The target was an HD-GYP domain-containing protein from Geobacillus, and the sequence used may represent only one domain of it.

Target sequence: MVRVNRSRLREGCVLADDVLGPTKRPIIPKNTIITEPLLHVLEKFLIDEVEIEPVLANGEPFFEEDVIGTTAHRQPISSYLQAVQRYKQLFQSWQSGLPIEIREIRELIIPLLEQMAHAKHDLLTVRHYASKDDYLYHHAVSVGVIAGLLAMELGYSEGECYQVALAGALADCGMAKVSKQVLWKSSALTEAEFNEVKQHPIFGYRMVQKIPALTHGAKLAVLQHHERKDGSGYPLGVQAEKIHPYSLIVAVADVFHAMTSERLYRRKQSPFRAIETIWREQPSKLDAQAVAALINGLIGLQKGTIVRLSDGQRAEVISARSDDPVRPIVKIIETGQLLPLNQRRDLFIDEIL

Starting minibinder sequence: GKPRRPLTEALVETFAQLYEGLYEALKNSTYSEAAKQALIRIMDAHFKKIMNEDDPEKRERLIERAREKIAFLRANPNAPDREVIRYARQ

The predicted pose of the binder on its target:
Amino acid sequence: MVRVNRSRLREGCVLADDVLGPTKRPIIPKNTIITEPLLHVLEKFLIDEVEIEPVLANGEPFFEEDVIGTTAHRQPISSYLQAVQRYKQLFQSWQSGLPIEIREIRELIIPLLEQMAHAKHDLLTVRHYASKDDYLYHHAVSVGVIAGLLAMELGYSEGECYQVALAGALADCGMAKVSKQVLWKSSALTEAEFNEVKQHPIFGYRMVQKIPALTHGAKLAVLQHHERKDGSGYPLGVQAEKIHPYSLIVAVADVFHAMTSERLYRRKQSPFRAIETIWREQPSKLDAQAVAALINGLIGLQKGTIVRLSDGQRAEVISARSDDPVRPIVKIIETGQLLPLNQRRDLFIDEIL
Amino acid sequence: GKPRRPLTEALVETFAQLYEGLYEALKNSTYSEAAKQALIRIMDAHFKKIMNEDDPEKRERLIERAREKIAFLRANPNAPDREVIRYARQ
């Protein structure tokens, strides 16, 4: 759900919660589709903000910038949501025993990757359009795109970037072989259930191993995306020198998306909190070059960037290069105060404005 | 710092075959669920030894022993839990 100013609403928005009048009495129930007369009602009752679903009644995503009458659409977000729905259909076919048709995955991921290379801000915002019920499909598409972008930042050839993106999108395909009771369980997994889930890289490898269009590196990345450089990962517990470079890239994309997404057992984190956590773990577990690519290529906190802090204050980034890359020195816009975020661990950057 | 040596396609294919063999042997068995989980843990540890062994001759001996354990399970799908676990631990 999204909290928006009344001026940003348009016909077709769906209320995600009851709208309360000035006296705290409900005046419009949740799930009501906004119409022009209802916009007048909101104005008449002086309701400045409402909660809406991120998807319009017609199934298209809500874009806040569309309120001012512009026809500018965030095509990358629409393309992403279409890819997620297609991936869901393919995943369900794998659960039914059908093989992976690699052409379908290529058609799903490669155009989206090329589009998102020029729309990285939109890629960071797609997490707001995900539902808990569709997490698995959002995760697969996002990991594919993020991994491909990391490969581009690292200077891999076009063909290699496509292989990394395909591997990222297919990394969790083996979840189709996990029992439905475990896959869709709403409560914490037992040790035995978690051990079944930990087999998905092996299941996935078997599903992709004979696909001629995937390189050995891409197939390894499906198997190894839960391996860690210190040997603490799974399924094999191999250490850094036995982990393929594609696998290391997919692992970073996987962890980043998982941390920035809402799941049944976890609140989503801001990308900057996720990056801080990943940065602290990189020396022993994740690939330092892939983490640097994530920070420099996807996040991007450059001097002059305007951000919102976790306490709601607006600030300008003054120094973007520190030992702590998501905790620069900022200048508070309202006060002019310089604030080194590495000295204020109670604060973090919540978003770029 | 060791030089990067990603797992070869041949070694990964060998692992996939061993794992498939284990899975099928357990699926076709009458072992208790607790015994199946114990066998998975034992064989997971064995597979990790294979993948972390750099000496080709030692690695091949570990692979052959894993094949022997899986062959034993296939040949003895109705054996008592204690017997199959004891064999797999050797």

The site combined a helical surface, bearing target residues Q199, I202, Y205 and R206, with a loop running from G231 through L236 to Q239. It also took in H216, E241 and K242. The 90-residue binder met it with two helices and an N-terminal loop. Throughout, positions up to 90 belong to the binder and higher numbers to the target.

All structures and outcomes here reflect how a predictive model saw the interface, and none was measured at the bench. Each variant carried one substitution and was compared with the parent, the best design up to that point.

## Variant 1: position 8

The substitution of T to Y at position 8 was strongly disfavored by the calculation. T8, in the loop before the first helix, had only grazed target H216, and with tyrosine the binder could not be placed reliably. The large ring may have been hard to accommodate, but there were no dependable contacts to confirm this.

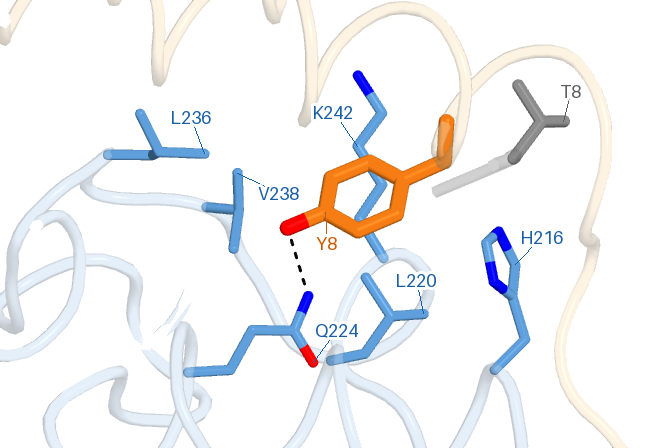
T to Y at position 8 near target H216, L220 and K242, with the old side chain gray, the new one orange and target residues blue. In every panel, a dashed line is a polar contact in that particular model; the discussion ignores those that don't recur across predictions.

## Variant 2: position 15

Changing F to I at position 15 gave a variant that scored below the parent. From the first helix, F15 had reached both target I202 and L236, whereas isoleucine reached only L236. A hydrogen bond from the binder's E9 backbone to H216 also disappeared. In this parent, the smaller side chain apparently bridged the target's helix and loop less well.

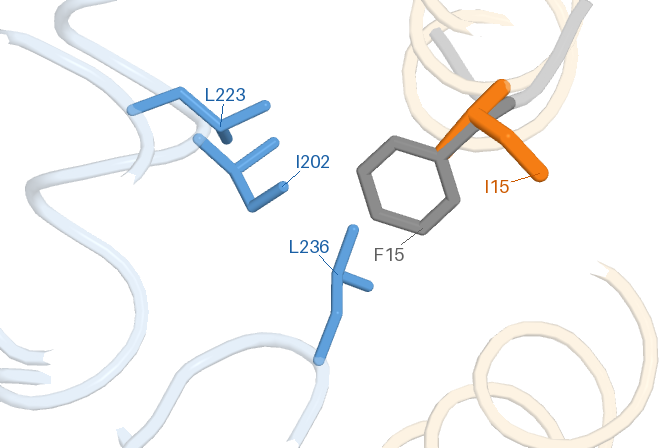
F to I at position 15, with target I202, L223 and L236.

## Variant 3: position 19

The calculation favored Y to H at position 19, and this variant became the parent. Both side chains, projecting from the first helix, hydrogen-bonded to target Q199 and rested against I202, although tyrosine also pressed on Q199. The compact histidine ring may have fitted this partly polar spot more comfortably, but such similar contacts did not fully explain the gain.

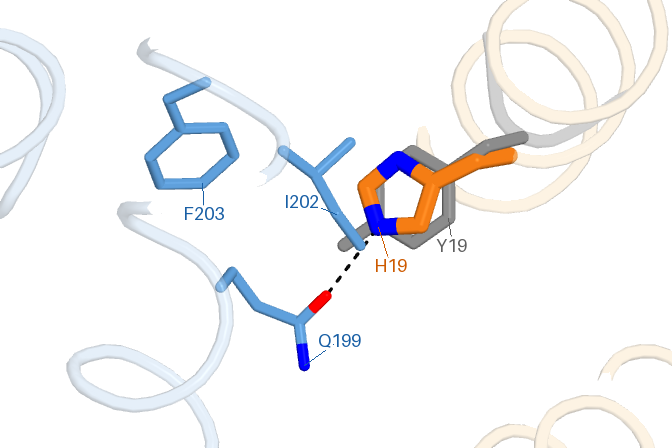
Y to H at position 19, with target Q199, I202 and F203.

## Variant 4: position 48

The variant with K to R at position 48 scored above the parent and replaced it. In the second helix, lysine had lain against target L236 and G237. Arginine kept the L236 contact and hydrogen-bonded to the backbone of P235, plausibly because its guanidinium group suits exposed loop carbonyls. Elsewhere, binder H19 gained contact with F203 and a hydrogen bond to R206, and D44 bonded to Q199, while the losses included E20's salt bridge with R206.

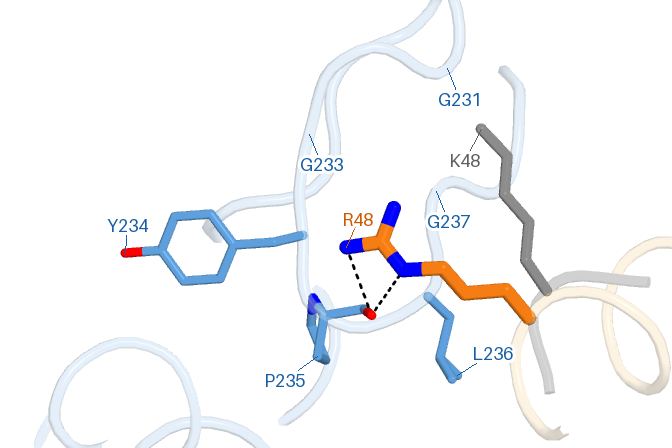
K to R at position 48, beside target G231, G233, P235 and L236.

## Variant 5: position 19

The reverse substitution, H to Y at position 19, scored far below the parent. Histidine had hydrogen-bonded to target Q199 and R206, whereas tyrosine leaned on Q199 and I202 without making either bond. Hydrogen bonds from binder E9, D44 and R48 were also lost, although the E20 salt bridge returned. The larger ring probably unsettled the wider interface, and H19 was retained.

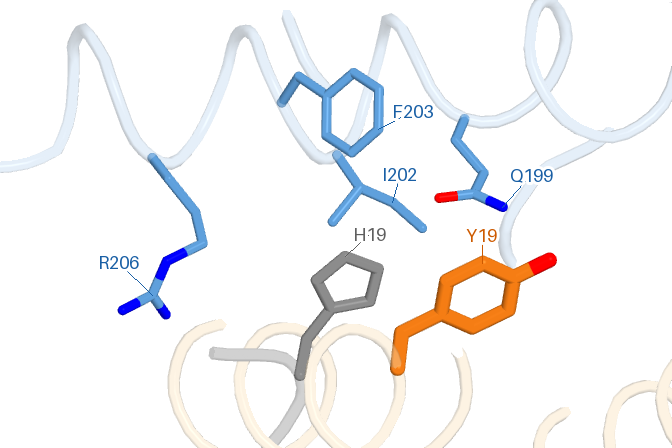
H to Y at position 19, with target Q199, I202, F203 and R206.

## Variant 6: position 7

Substituting L to P at position 7 made little difference, and the parent was kept. This loop residue exchanged contact with target K242 for contact with L220, while its backbone hydrogen bond to H216 survived. Polar contacts were both gained and lost along the second helix. The backbone may have mattered more here than the side chain.

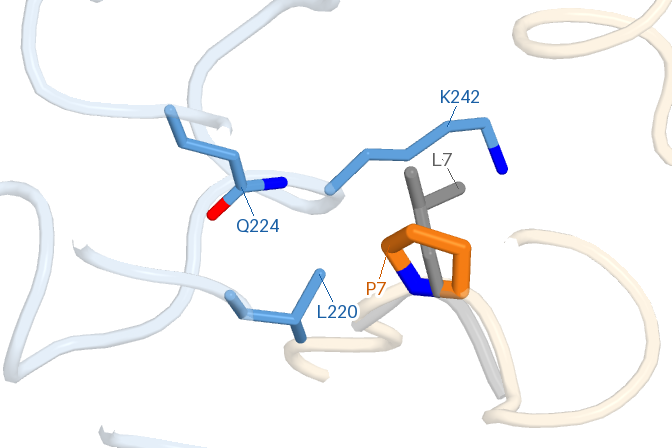
L to P at position 7, with target L220, Q224 and K242.

## Variant 7: position 47

The change of F to M at position 47 was disfavored. F47, in the second helix, had only brushed target L236, and methionine made no consistent contact. Binder N52 lost its hydrogen bond to the L236 backbone, although R5 and R41 gained salt bridges. Direct contacts explained little, but the ring may have helped support the binder's own helices.

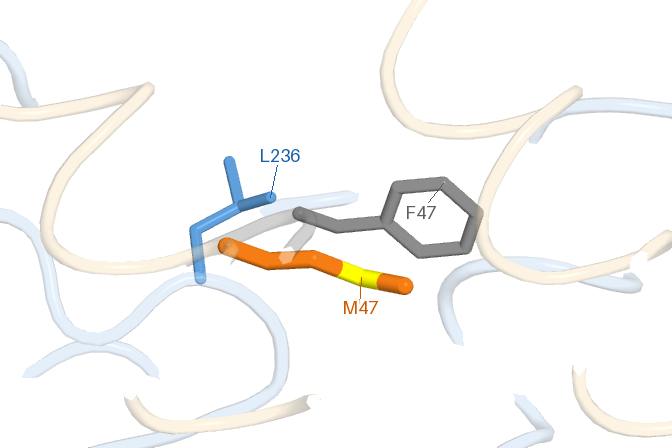
F to M at position 47, near target L236.

## Variant 8: position 48

With R to D at position 48, the design fell far below the parent. Arginine's hydrogen bond to the target P235 backbone was gone, and aspartate scarcely reached L236. Binder F15 also lost I202, and H19 lost its bond to Q199. A short carboxylate cannot donate hydrogen bonds to backbone carbonyls, which probably made it a poor partner for this loop.

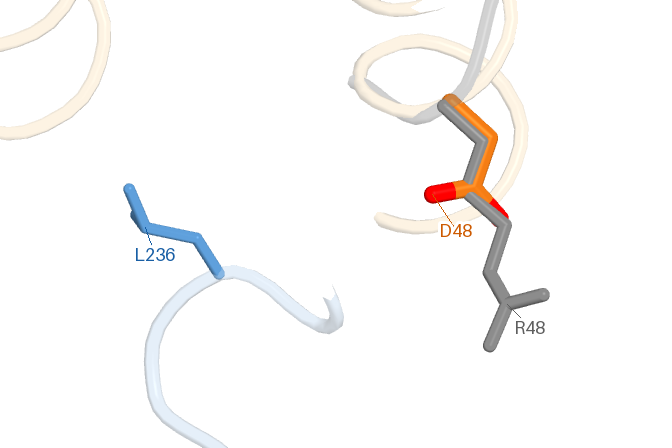
R to D at position 48 near target L236, with the old binder superimposed on the new pose.

## Variant 9: position 23

The substitution of Y to M at position 23 scored about level with the parent and was not adopted. Tyrosine in the first helix had rested on target F203, while methionine made only glancing contact with Q199. Binder H19 lost its F203 contact too, suggesting that this aromatic residue contributed little.

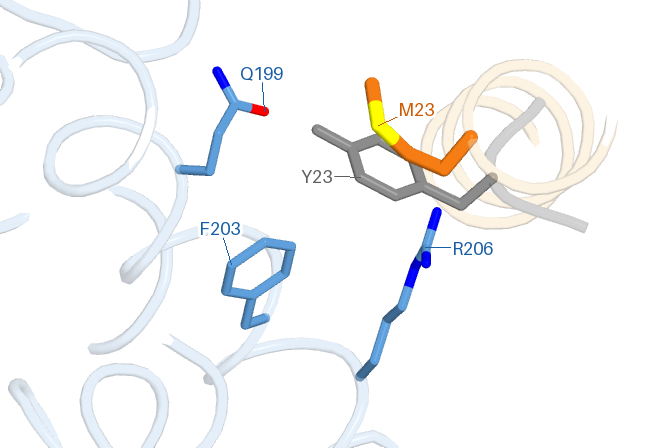
Y to M at position 23, with target Q199, F203 and R206.

## Variant 10: position 16

Changing A to L at position 16 was favored by the calculation, and the substitution was carried forward. Alanine in the first helix had touched only target Y205, whereas leucine spanned I202, Y205 and R206. Its larger nonpolar side chain probably filled space against the target helix. Nearby, binder V12 reached L223, F15 reached P235 and E13 formed a salt bridge with R206, although H19 lost its contacts with F203 and R206.

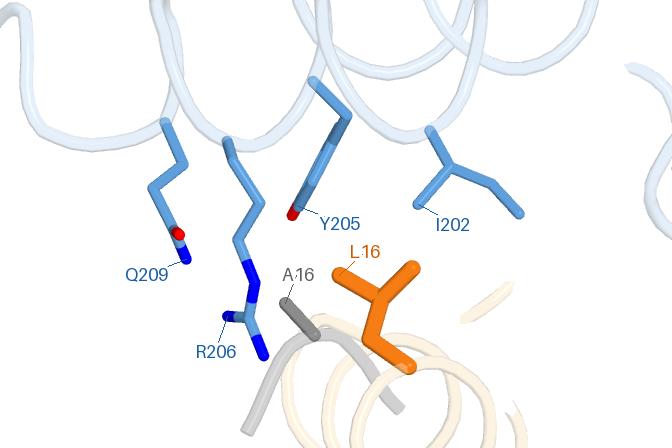
A to L at position 16, with target I202, Y205, R206 and Q209.

## Variant 11: position 15

The calculation was indifferent to F to V at position 15, so F15 stayed. The ring had covered target I202, P235 and L236, while valine only skimmed L236. However, binder L16 now reached L236, and M51 and N52 gained contacts with the target loop. Leucine at position 16, absent when isoleucine was tried, may have made a smaller neighbor tolerable.

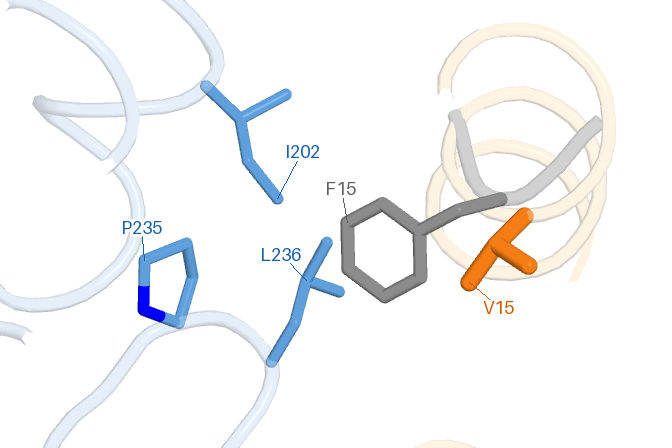
F to V at position 15, with target I202, P235 and L236.

## Variant 12: position 16

The substitution of L to E at position 16 was heavily disfavored. Glutamate kept contact with target Y205 but lost I202 and R206, and the salt bridges from binder E13 and E20 to R206 both disappeared. Despite the nearby positive charge, this position seemed to call for nonpolar bulk, and another carboxylate may have repelled its acidic neighbors.

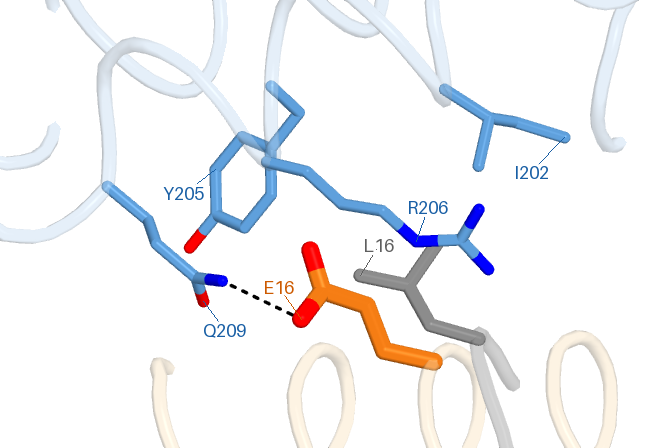
L to E at position 16, with target I202, Y205, R206 and Q209.

## Variant 13: position 5

The variant with R to T at position 5 roughly matched the parent, which was retained. Both loop residues made the same backbone-to-backbone hydrogen bond with target E241, and threonine added a bond to K242 without evident benefit. The preserved main-chain pairing probably explained the tolerance.

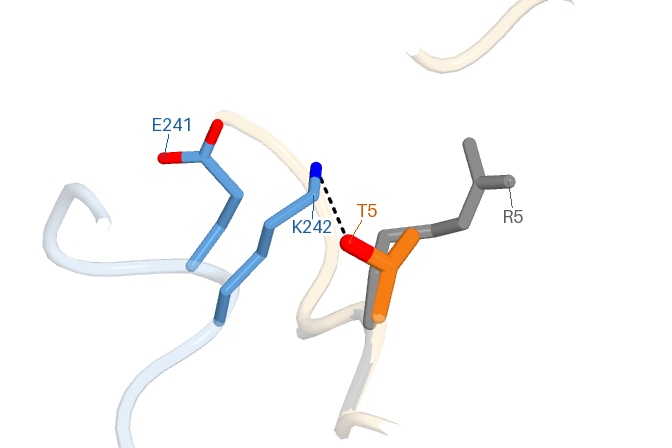
R to T at position 5, with target E241 and K242.

## Variant 14: position 51

Changing M to S at position 51 was essentially neutral, and methionine was kept. In the second helix, nonpolar contact with target L236 gave way to a hydrogen bond to its backbone. Binder N52 gained contact with Q239, while F15 lost I202 and P235, so gains and losses may have canceled.

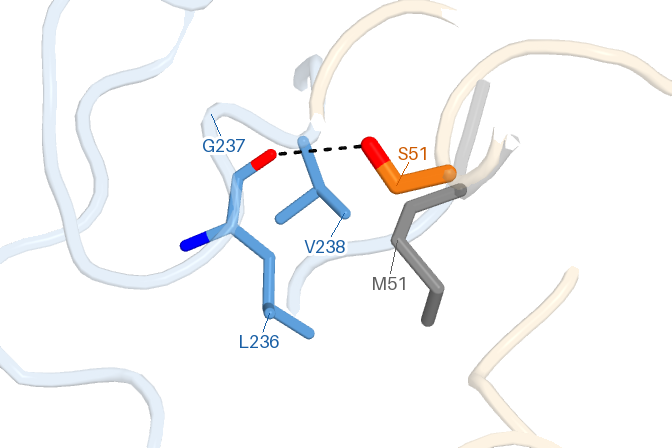
M to S at position 51, with target L236, G237 and V238.

## Variant 15: position 17

The substitution of Q to R at position 17 scored neither clearly above nor below the parent and was not retained. Both side chains only grazed target R206 from the first helix, consistent with a peripheral position. Binder E9 lost contact with H216 at no apparent cost.

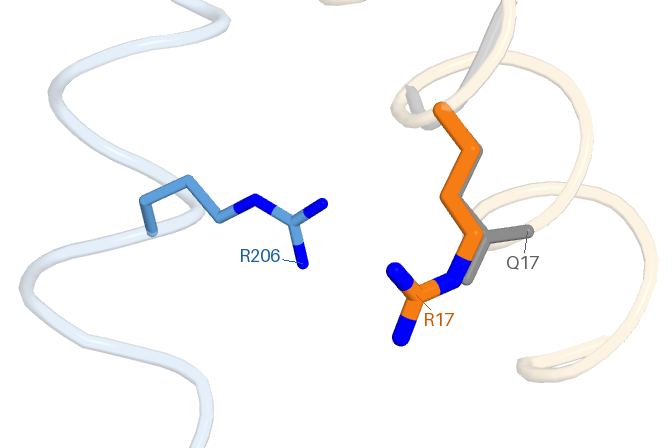
Q to R at position 17, near target R206.

## What the predictions favored

The best design combined A to L at position 16, Y to H at position 19 and K to R at position 48. It scored far above the start, and its interface was predicted with confidence.

Final sequence: GKPRRPLTEALVETFLQLHEGLYEALKNSTYSEAAKQALIRIMDAHFRKIMNEDDPEKRERLIERAREKIAFLRANPNAPDREVIRYARQ

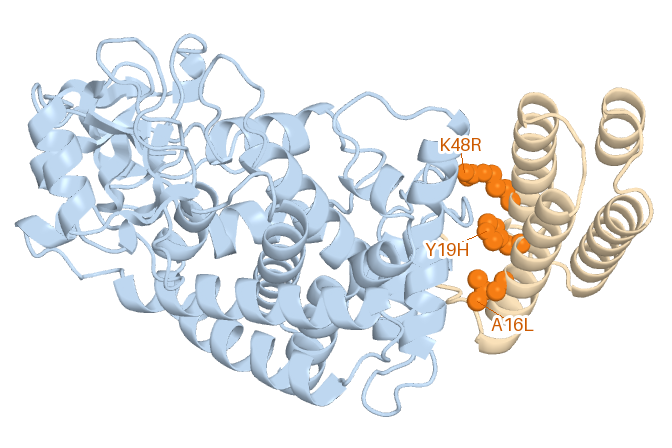
The final complex, with the target pale blue, the binder pale orange and side chains that differ from the start as orange spheres.

The predictions favored nonpolar bulk at binder position 16, where leucine lay against target I202, Y205 and R206, flanked by salt bridges from E13 and E20 to R206. At position 19 they preferred a compact polar ring, histidine, beside Q199 and I202. At position 48 they favored a long hydrogen-bond donor, arginine, directed at the target loop's backbone, where its partners in the final model were G231 and G233.

The N-terminal loop contributed backbone hydrogen bonds, and positions 5, 7, 17, 23 and 51 each tolerated the one substitution tried. Phenylalanine remained the safer choice at positions 47 and 15, although valine was accepted at 15 alongside L16. The changes most clearly to avoid for predicted binding were acidic side chains at positions 16 and 48 and tyrosine at positions 8 and 19.